Designing a minibinder against a phage tail assembly chaperone

The surface covered by the binder combined strands, neighbouring loops and one face of a helix, with aromatic side chains lying among charged ones. It belonged to a phage tail assembly chaperone protein from Hyphomicrobiales. All structures and effects described here came from computation, not experiment.

Target sequence: MKTYAKFDDGHPDGFWREDLFPVRPDGARHPDIPADAVEITEAQWRDFVDHPGRRIWQDGAVVAYDPPPPPLTESDYSRAVQAHLDAKARERRYDSIQAAVTYRGDPNAQFAAEAEALIAWRSAVWTYATAQLAAVEAGEREQPTVEAFLAELPVFEWPD

Starting binder, 63 residues: MDREWVRRNADELERFLEELRERGDEELYLILRANFRLYAERGDREKILYQAAKYMEHLRRRR

The predicted pose of the binder on its target:
Amino acid sequence: MKTYAKFDDGHPDGFWREDLFPVRPDGARHPDIPADAVEITEAQWRDFVDHPGRRIWQDGAVVAYDPPPPPLTESDYSRAVQAHLDAKARERRYDSIQAAVTYRGDPNAQFAAEAEALIAWRSAVWTYATAQLAAVEAGEREQPTVEAFLAELPVFEWPD
Amino acid sequence: MDREWVRRNADELERFLEELRERGDEELYLILRANFRLYAERGDREKILYQAAKYMEHLRRRR
């Protein structure tokens, strides 16, 4: 049973089995199989399917490939910022910063003071984060790591 | 090949792949799933639908 594979810069770009795409009566390859597809063995296609994204075709052989990490997106930074805000609130046993700010104006003076401080801090954090991410997008600053970006955020101190 | 038909029936194509596995046609299931995954990872939904339709067409003739 022949199997054909097409590659794009060594990366798999499709597999075709001959039993579904039989040789034409004149001996030509089935027209639905790309003309630049190569015949590969069962061991080779199994290696590709068992290690998705971790194998490429190079010089007639299947070789290991270690893909680069995906690029960071604005959404990755935003999620990290949100997690940072929530972690701070959890220090005083609030479920999240969103829960903590609901104590604004609470009859318990400590809860109300903590909520007001968190509200101000959340605003400062997002004001800074959105401005800096816009600057990265505009090419006005070099893209930081997530860790470095979190270290730049306004520091929060609990009111006592 | 009817690309519009394939788009309308994307969920049925996934169920068909599962039926192949249940019938013990494992090699074909693995190859078709690999093709589906390749184009999904690249965000190339049109190639997924096109290639799935080509395999479905050939499988129907085989049945």

The binder met the target through its second and third helices. Each step edited the best design so far, called the reference, and was compared with it. Edits always refer to binder residues.

The first step was I31F, in helix 2, where isoleucine packed against target Phe15, Arg17 and Trp45. The edit made a poorer predicted binder. The ring also reached target Trp16, but binder Glu27 lost its packing on Trp45 and binder Ala34 left Phe15, suggesting that the extra bulk displaced its neighbours.

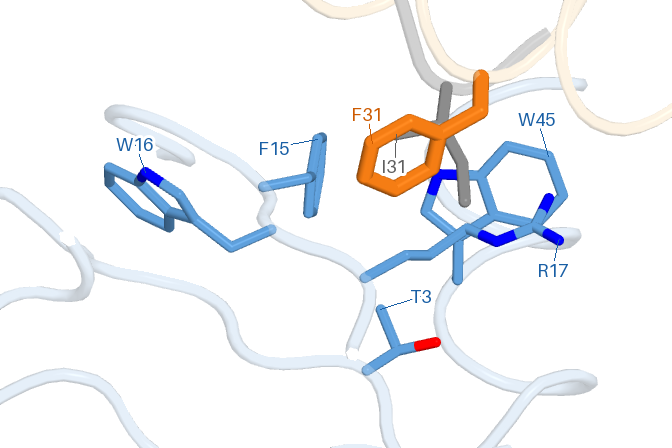
I31F beside target Phe15, Trp16, Arg17 and Trp45, with the old side chain gray, the new one orange and target residues blue. Each close-up shows one of several predicted models, with close polar atoms joined by dashes; the text goes by what most predictions agree on, which may be fewer bonds.

Next came E27R/Y55L. Glu27, in helix 2, formed salt bridges with target Arg17 and Arg46 and lay against Trp45, near Glu42; Tyr55, in helix 3, rested on target Leu20. Predicted binding was far worse than the reference's, and no reliable complex emerged. An arginine facing arginines was a plausible cause, though the two edits could not be separated.

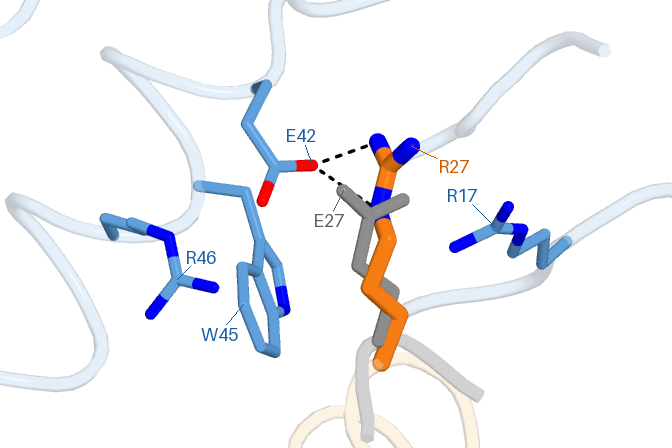
E27R with target Arg17, Glu42, Trp45 and Arg46.

A34L replaced a helix 2 alanine that touched target Phe15. The computed effect was an improvement, and this became the reference. Leucine kept Phe15 and reached target Phe48 and Val49, probably filling hydrophobic space that a methyl group left empty. Binder Tyr50 also gained packing on target Phe21, and binder His58 a hydrogen bond to the target's Asp19 backbone.

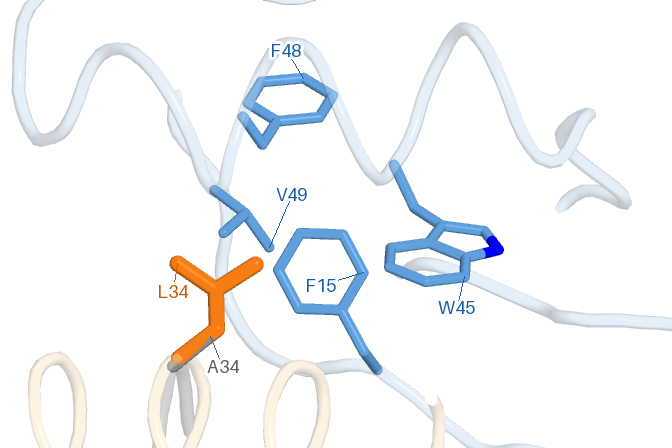
A34L with target Phe15, Trp45, Phe48 and Val49.

L30R changed a helix 2 leucine lying on target Trp45 and Val49. It shifted predicted binding sharply for the worse. The model found no dependable placement, leaving no contacts to explain why this background rejected arginine.

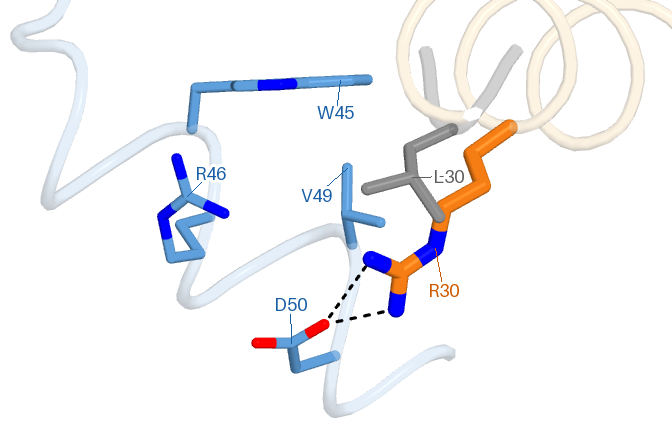
L30R with target Trp45, Arg46, Val49 and Asp50.

K54I, in helix 3, replaced a lysine packed against target Phe21. The result was a far poorer predicted binder. Isoleucine still touched Phe21, while binder His58 lost its packing on target Asp19. Losing a positive charge near target Asp32, its salt bridge partner in the starting design, may have mattered.

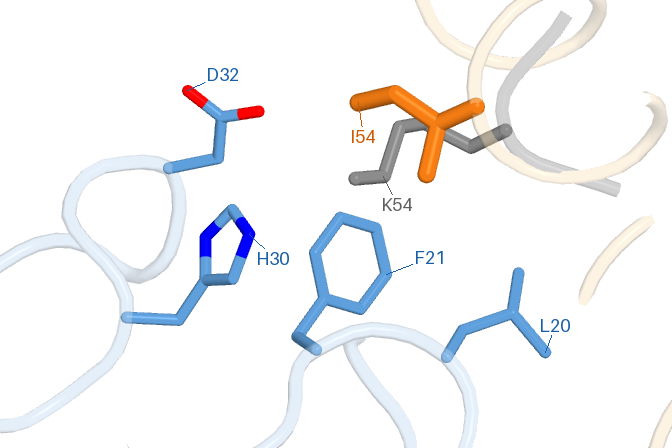
K54I with target Leu20, Phe21, His30 and Asp32.

Y39K altered a helix 2 tyrosine that only grazed target Asp13, Gly14 and Trp16. Modelled binding fell far below the reference's. Lysine hydrogen-bonded to the Asp13 backbone and binder Tyr55 and His58 gained contacts, but binder Glu27 lost its bridge to Arg17 and Tyr50 left target Phe21 and Asp32. Such scattered changes suggested that the ring had helped set the binder's position.

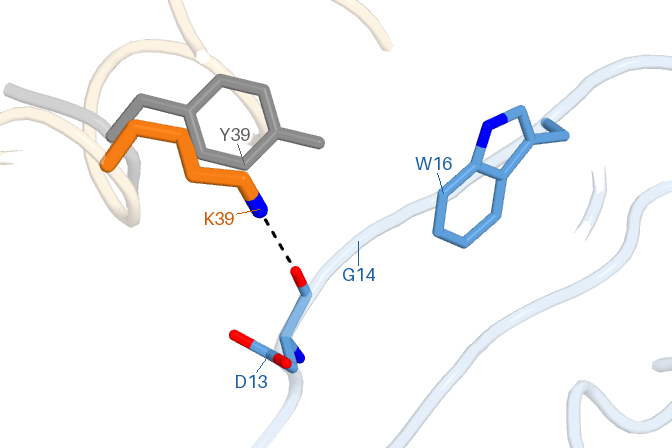
Y39K with target Asp13, Gly14 and Trp16.

In N35S/R61K, the helix 2 asparagine had packed on target Phe15 and hydrogen-bonded to its backbone, while the helix 3 arginine brushed target Asp19, Leu20 and Pro22. The predicted effect was weaker binding. Serine hardly reached Phe15 and lysine held no stable contact. The lost hydrogen bond was the likelier cause, but neither edit was tested alone.

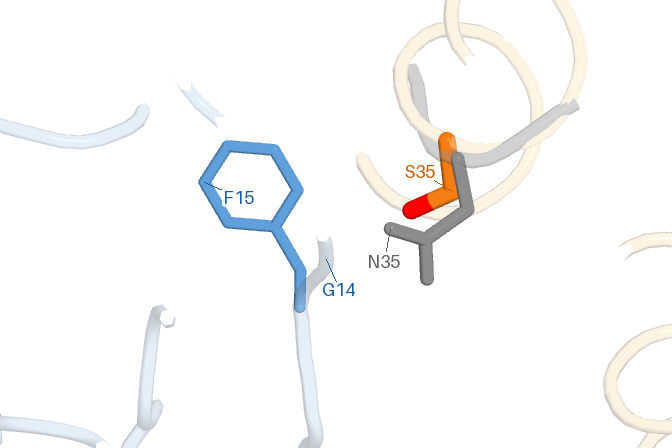
N35S with target Gly14 and Phe15.

I31F was then tried with Leu34 present, the isoleucine now resting on target Arg17 and Trp45. It moved predicted binding strongly downward. The ring added target Phe15, Trp16 and Leu20, yet binder Glu27 lost its bridge to Arg17. Touching more of the target apparently did not make up for crowding.

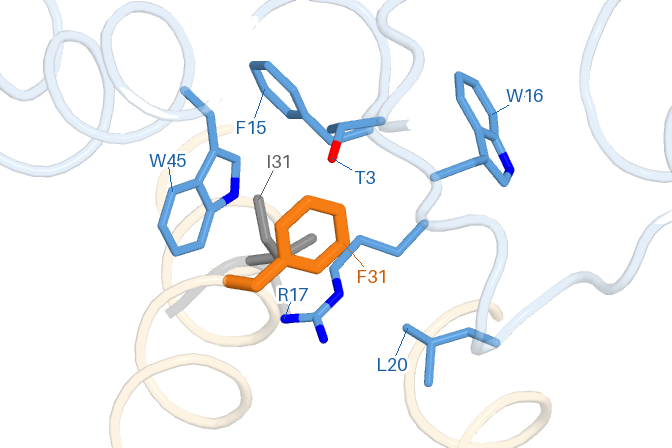
I31F with target Phe15, Trp16, Arg17, Leu20 and Trp45.

E27H/I31F replaced that same isoleucine along with the glutamate bridging target Arg17 and Arg46. The pair made a far poorer predicted binder, with no trustworthy docked arrangement. Phe31 had already been costly alone, so histidine's share was unclear.

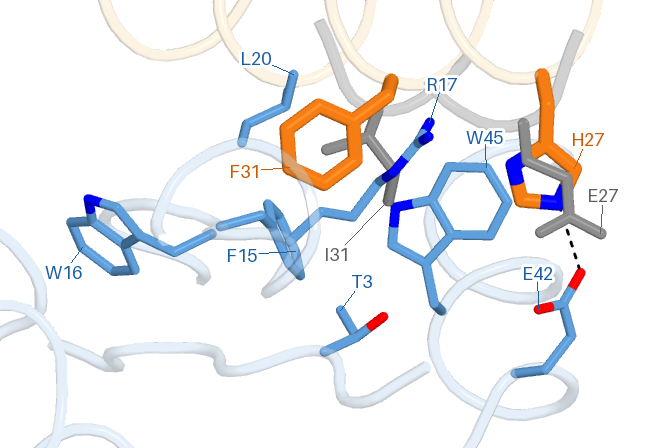
E27H/I31F with target Phe15, Arg17, Glu42 and Trp45.

E27D/Q51F shortened that glutamate and replaced a helix 3 glutamine that skimmed target Trp16 and Phe21. Predicted binding was better than the reference's, and both edits were carried forward. Aspartate gave up Arg17 but kept the Arg46 bridge and Trp45 packing, while phenylalanine settled against Trp16 and Phe21. Binder Tyr39 gained a hydrogen bond to the target's Asp13 backbone, and binder Lys54 bridged to target Asp32. Better aromatic packing was a reasonable explanation, though neither edit was isolated.

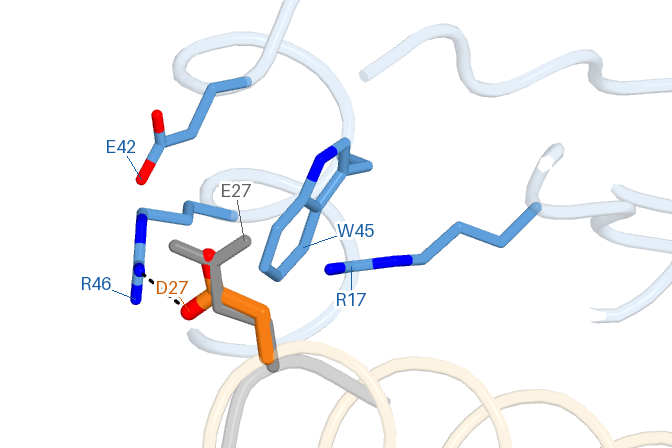
E27D with target Arg17, Glu42, Trp45 and Arg46.

K54L removed the lysine that now both packed on target Phe21 and paired with Asp32. Its computed effect was to reduce binding. Leucine touched both residues but could not form a salt bridge, and binder Tyr50 lost its hold on them, despite gains for binder Tyr39 at target Asp13 and Gly14. As with isoleucine, a purely hydrophobic side chain seemed a poor substitute.

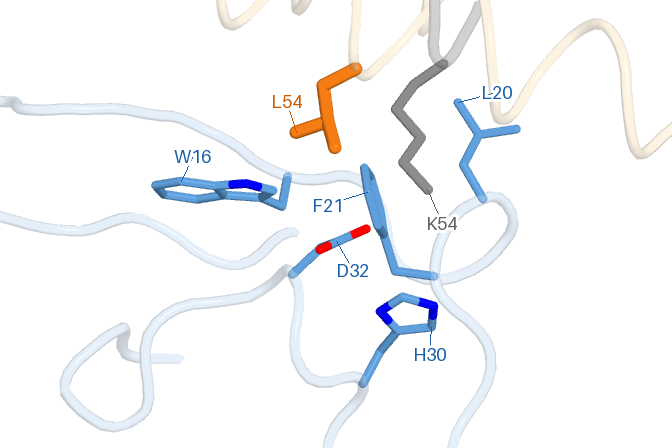
K54L with target Trp16, Leu20, Phe21 and Asp32.

L30R returned in this newer reference, where leucine still lay on target Trp45 and Val49. It left predicted binding about where it was, and was not kept. Arginine retained Val49 and bridged to target Asp50, perhaps offsetting the loss of Trp45 and its closeness to target Arg46. The contrast with the earlier attempt suggested that an edit's effect could depend on its background.

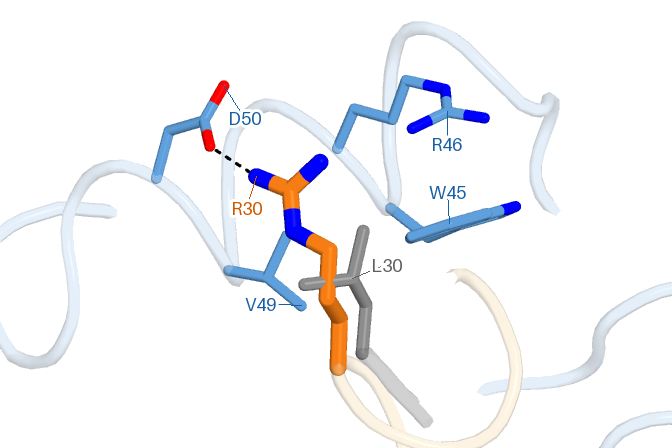
L30R with target Trp45, Arg46, Val49 and Asp50.

Y50D replaced a helix 3 tyrosine that packed on target Phe21 and Asp32 and hydrogen-bonded to the latter. This made a poorer predicted binder. Aspartate lost those contacts and put a negative charge beside Asp32, where repulsion was likely. Binder His58 also lost its bond to the target's Asp19 backbone.

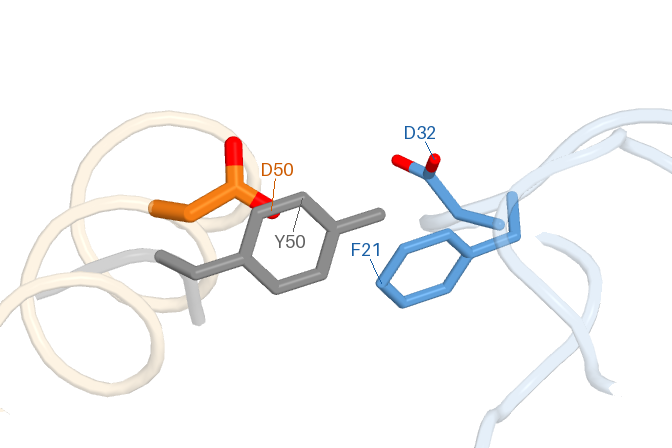
Y50D with target Phe21 and Asp32.

Y39F removed the hydroxyl from the tyrosine bonded to the target's Asp13 backbone. Expected binding was on par with the reference, which stayed unchanged. Phenylalanine packed on target Gly14 instead. Taken with Y39K, this implied that the ring mattered more than the hydrogen bond.

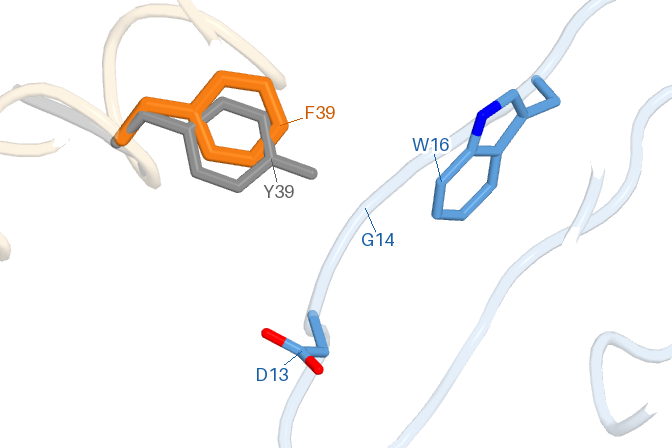
Y39F with target Asp13, Gly14 and Trp16.

L30V/K54L changed the leucine on target Trp45 and Val49 and the lysine on target Phe21 and Asp32. The modelled effect was reduced binding. Valine kept only Val49, while Leu54 again lost the salt bridge and binder Tyr50 its contacts. The resemblance to K54L alone pointed to that edit as the main cost.

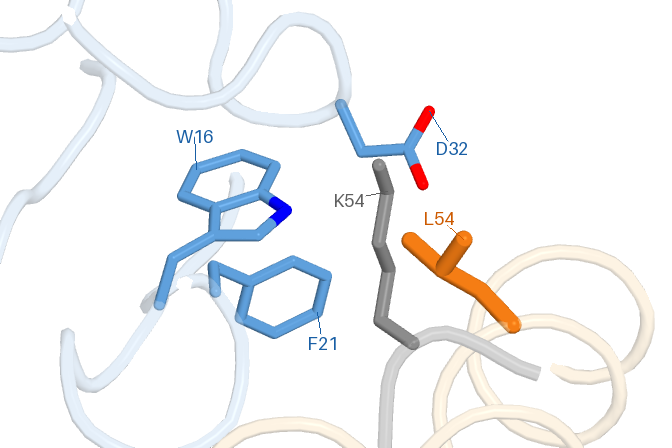
K54L with target Trp16, Phe21 and Asp32, the old binder laid onto the new pose.

F51M replaced the ring lying against target Trp16 and Phe21. Predicted binding barely moved, and phenylalanine stayed. Methionine held Phe21 but not Trp16, and binder Tyr39 and Arg42 lost hydrogen bonds to the target backbone. A flexible hydrophobic side chain was apparently enough here.

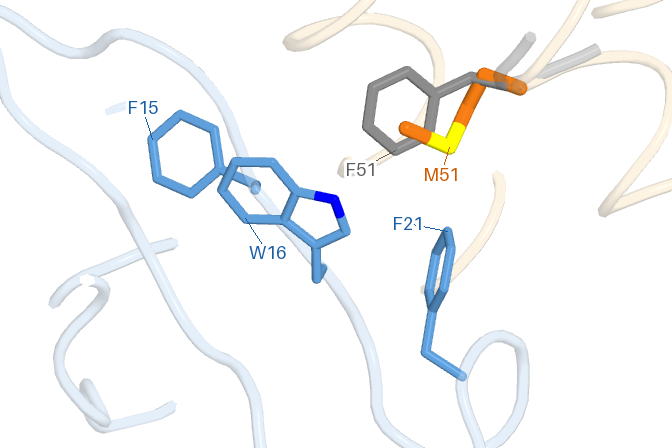
F51M with target Phe15, Trp16 and Phe21.

I31R put a charge in place of the isoleucine on target Arg17 and Trp45. It made a far poorer predicted binder. Arginine bridged to target Asp19 and touched Leu20, but it left Trp45 and sat against the like-charged Arg17, while binder Asn35 lost its packing on Phe15. Like phenylalanine, it was probably too large, with repulsion adding to the cost.

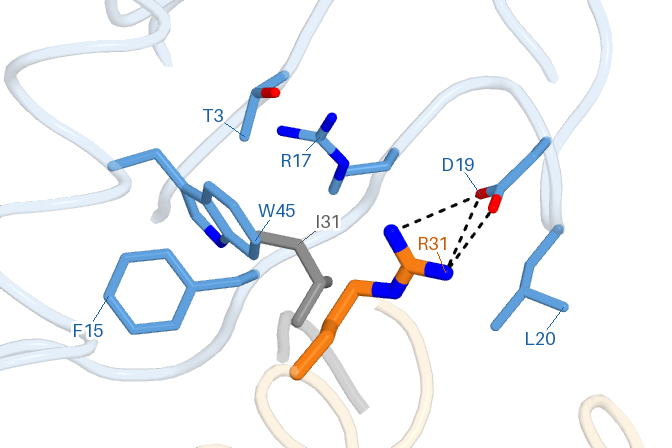
I31R with target Phe15, Arg17, Asp19, Leu20 and Trp45.

R37M changed a helix 2 arginine that packed on target Pro52. Computed binding was better than the reference's, and the edit was adopted. Methionine made only glancing contact with Pro52, so the contacts did not explain the gain.

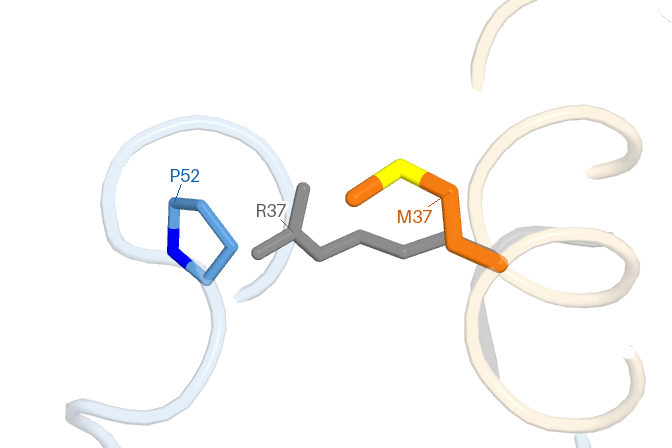
R37M with target Pro52.

L30A trimmed the leucine on target Trp45 and Val49. It left predicted binding essentially unchanged and was not kept. Alanine still touched Val49, suggesting that packing on Trp45 from this position was dispensable.

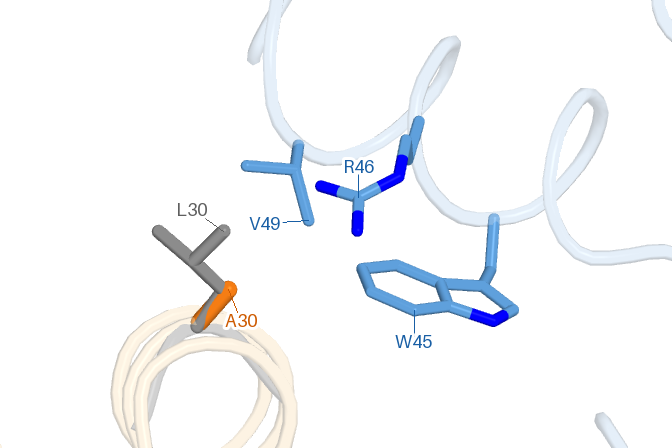
L30A with target Trp45, Arg46 and Val49.

The best design overall carried E27D/A34L/R37M/Q51F. It was predicted to bind far better than the start, with a confidently modelled interface.

Final binder: MDREWVRRNADELERFLEELRERGDEDLYLILRLNFMLYAERGDREKILYFAAKYMEHLRRRR

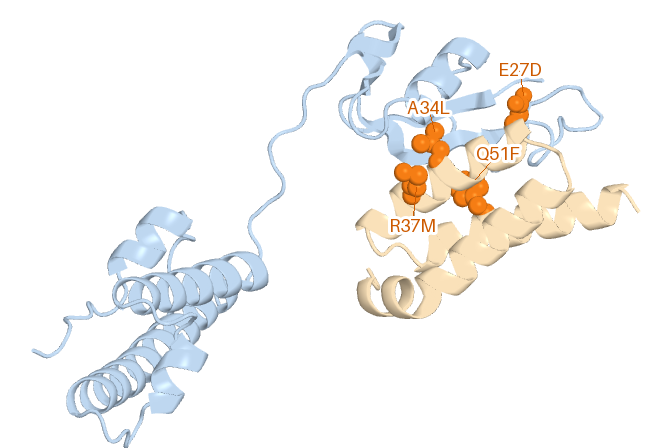
The final complex, with the target pale blue, the binder pale orange and side chains differing from the start as orange spheres.

For this target, the predictions favored well-fitted hydrophobic side chains on binder helix 2: isoleucine at 31 against target Phe15, Arg17 and Trp45, and leucine at 34 reaching Phe15, Phe48 and Val49. Around them, the preferred designs had an acid at 27 facing target Arg46, asparagine at 35 bonded to the Phe15 backbone, methionine rather than arginine at 37, and an aromatic ring at 39. On helix 3, they had phenylalanine or methionine at 51 against target Phe21, with binder Tyr50 and Lys54 each combining packing on Phe21 with a polar contact to Asp32.

Binder position 30 was forgiving in the later designs, though arginine there depended on the background. The predictions argued against bulk or positive charge at 31, lysine at 39, an acid at 50 and a purely hydrophobic residue at 54, and less directly against giving up the acid at 27.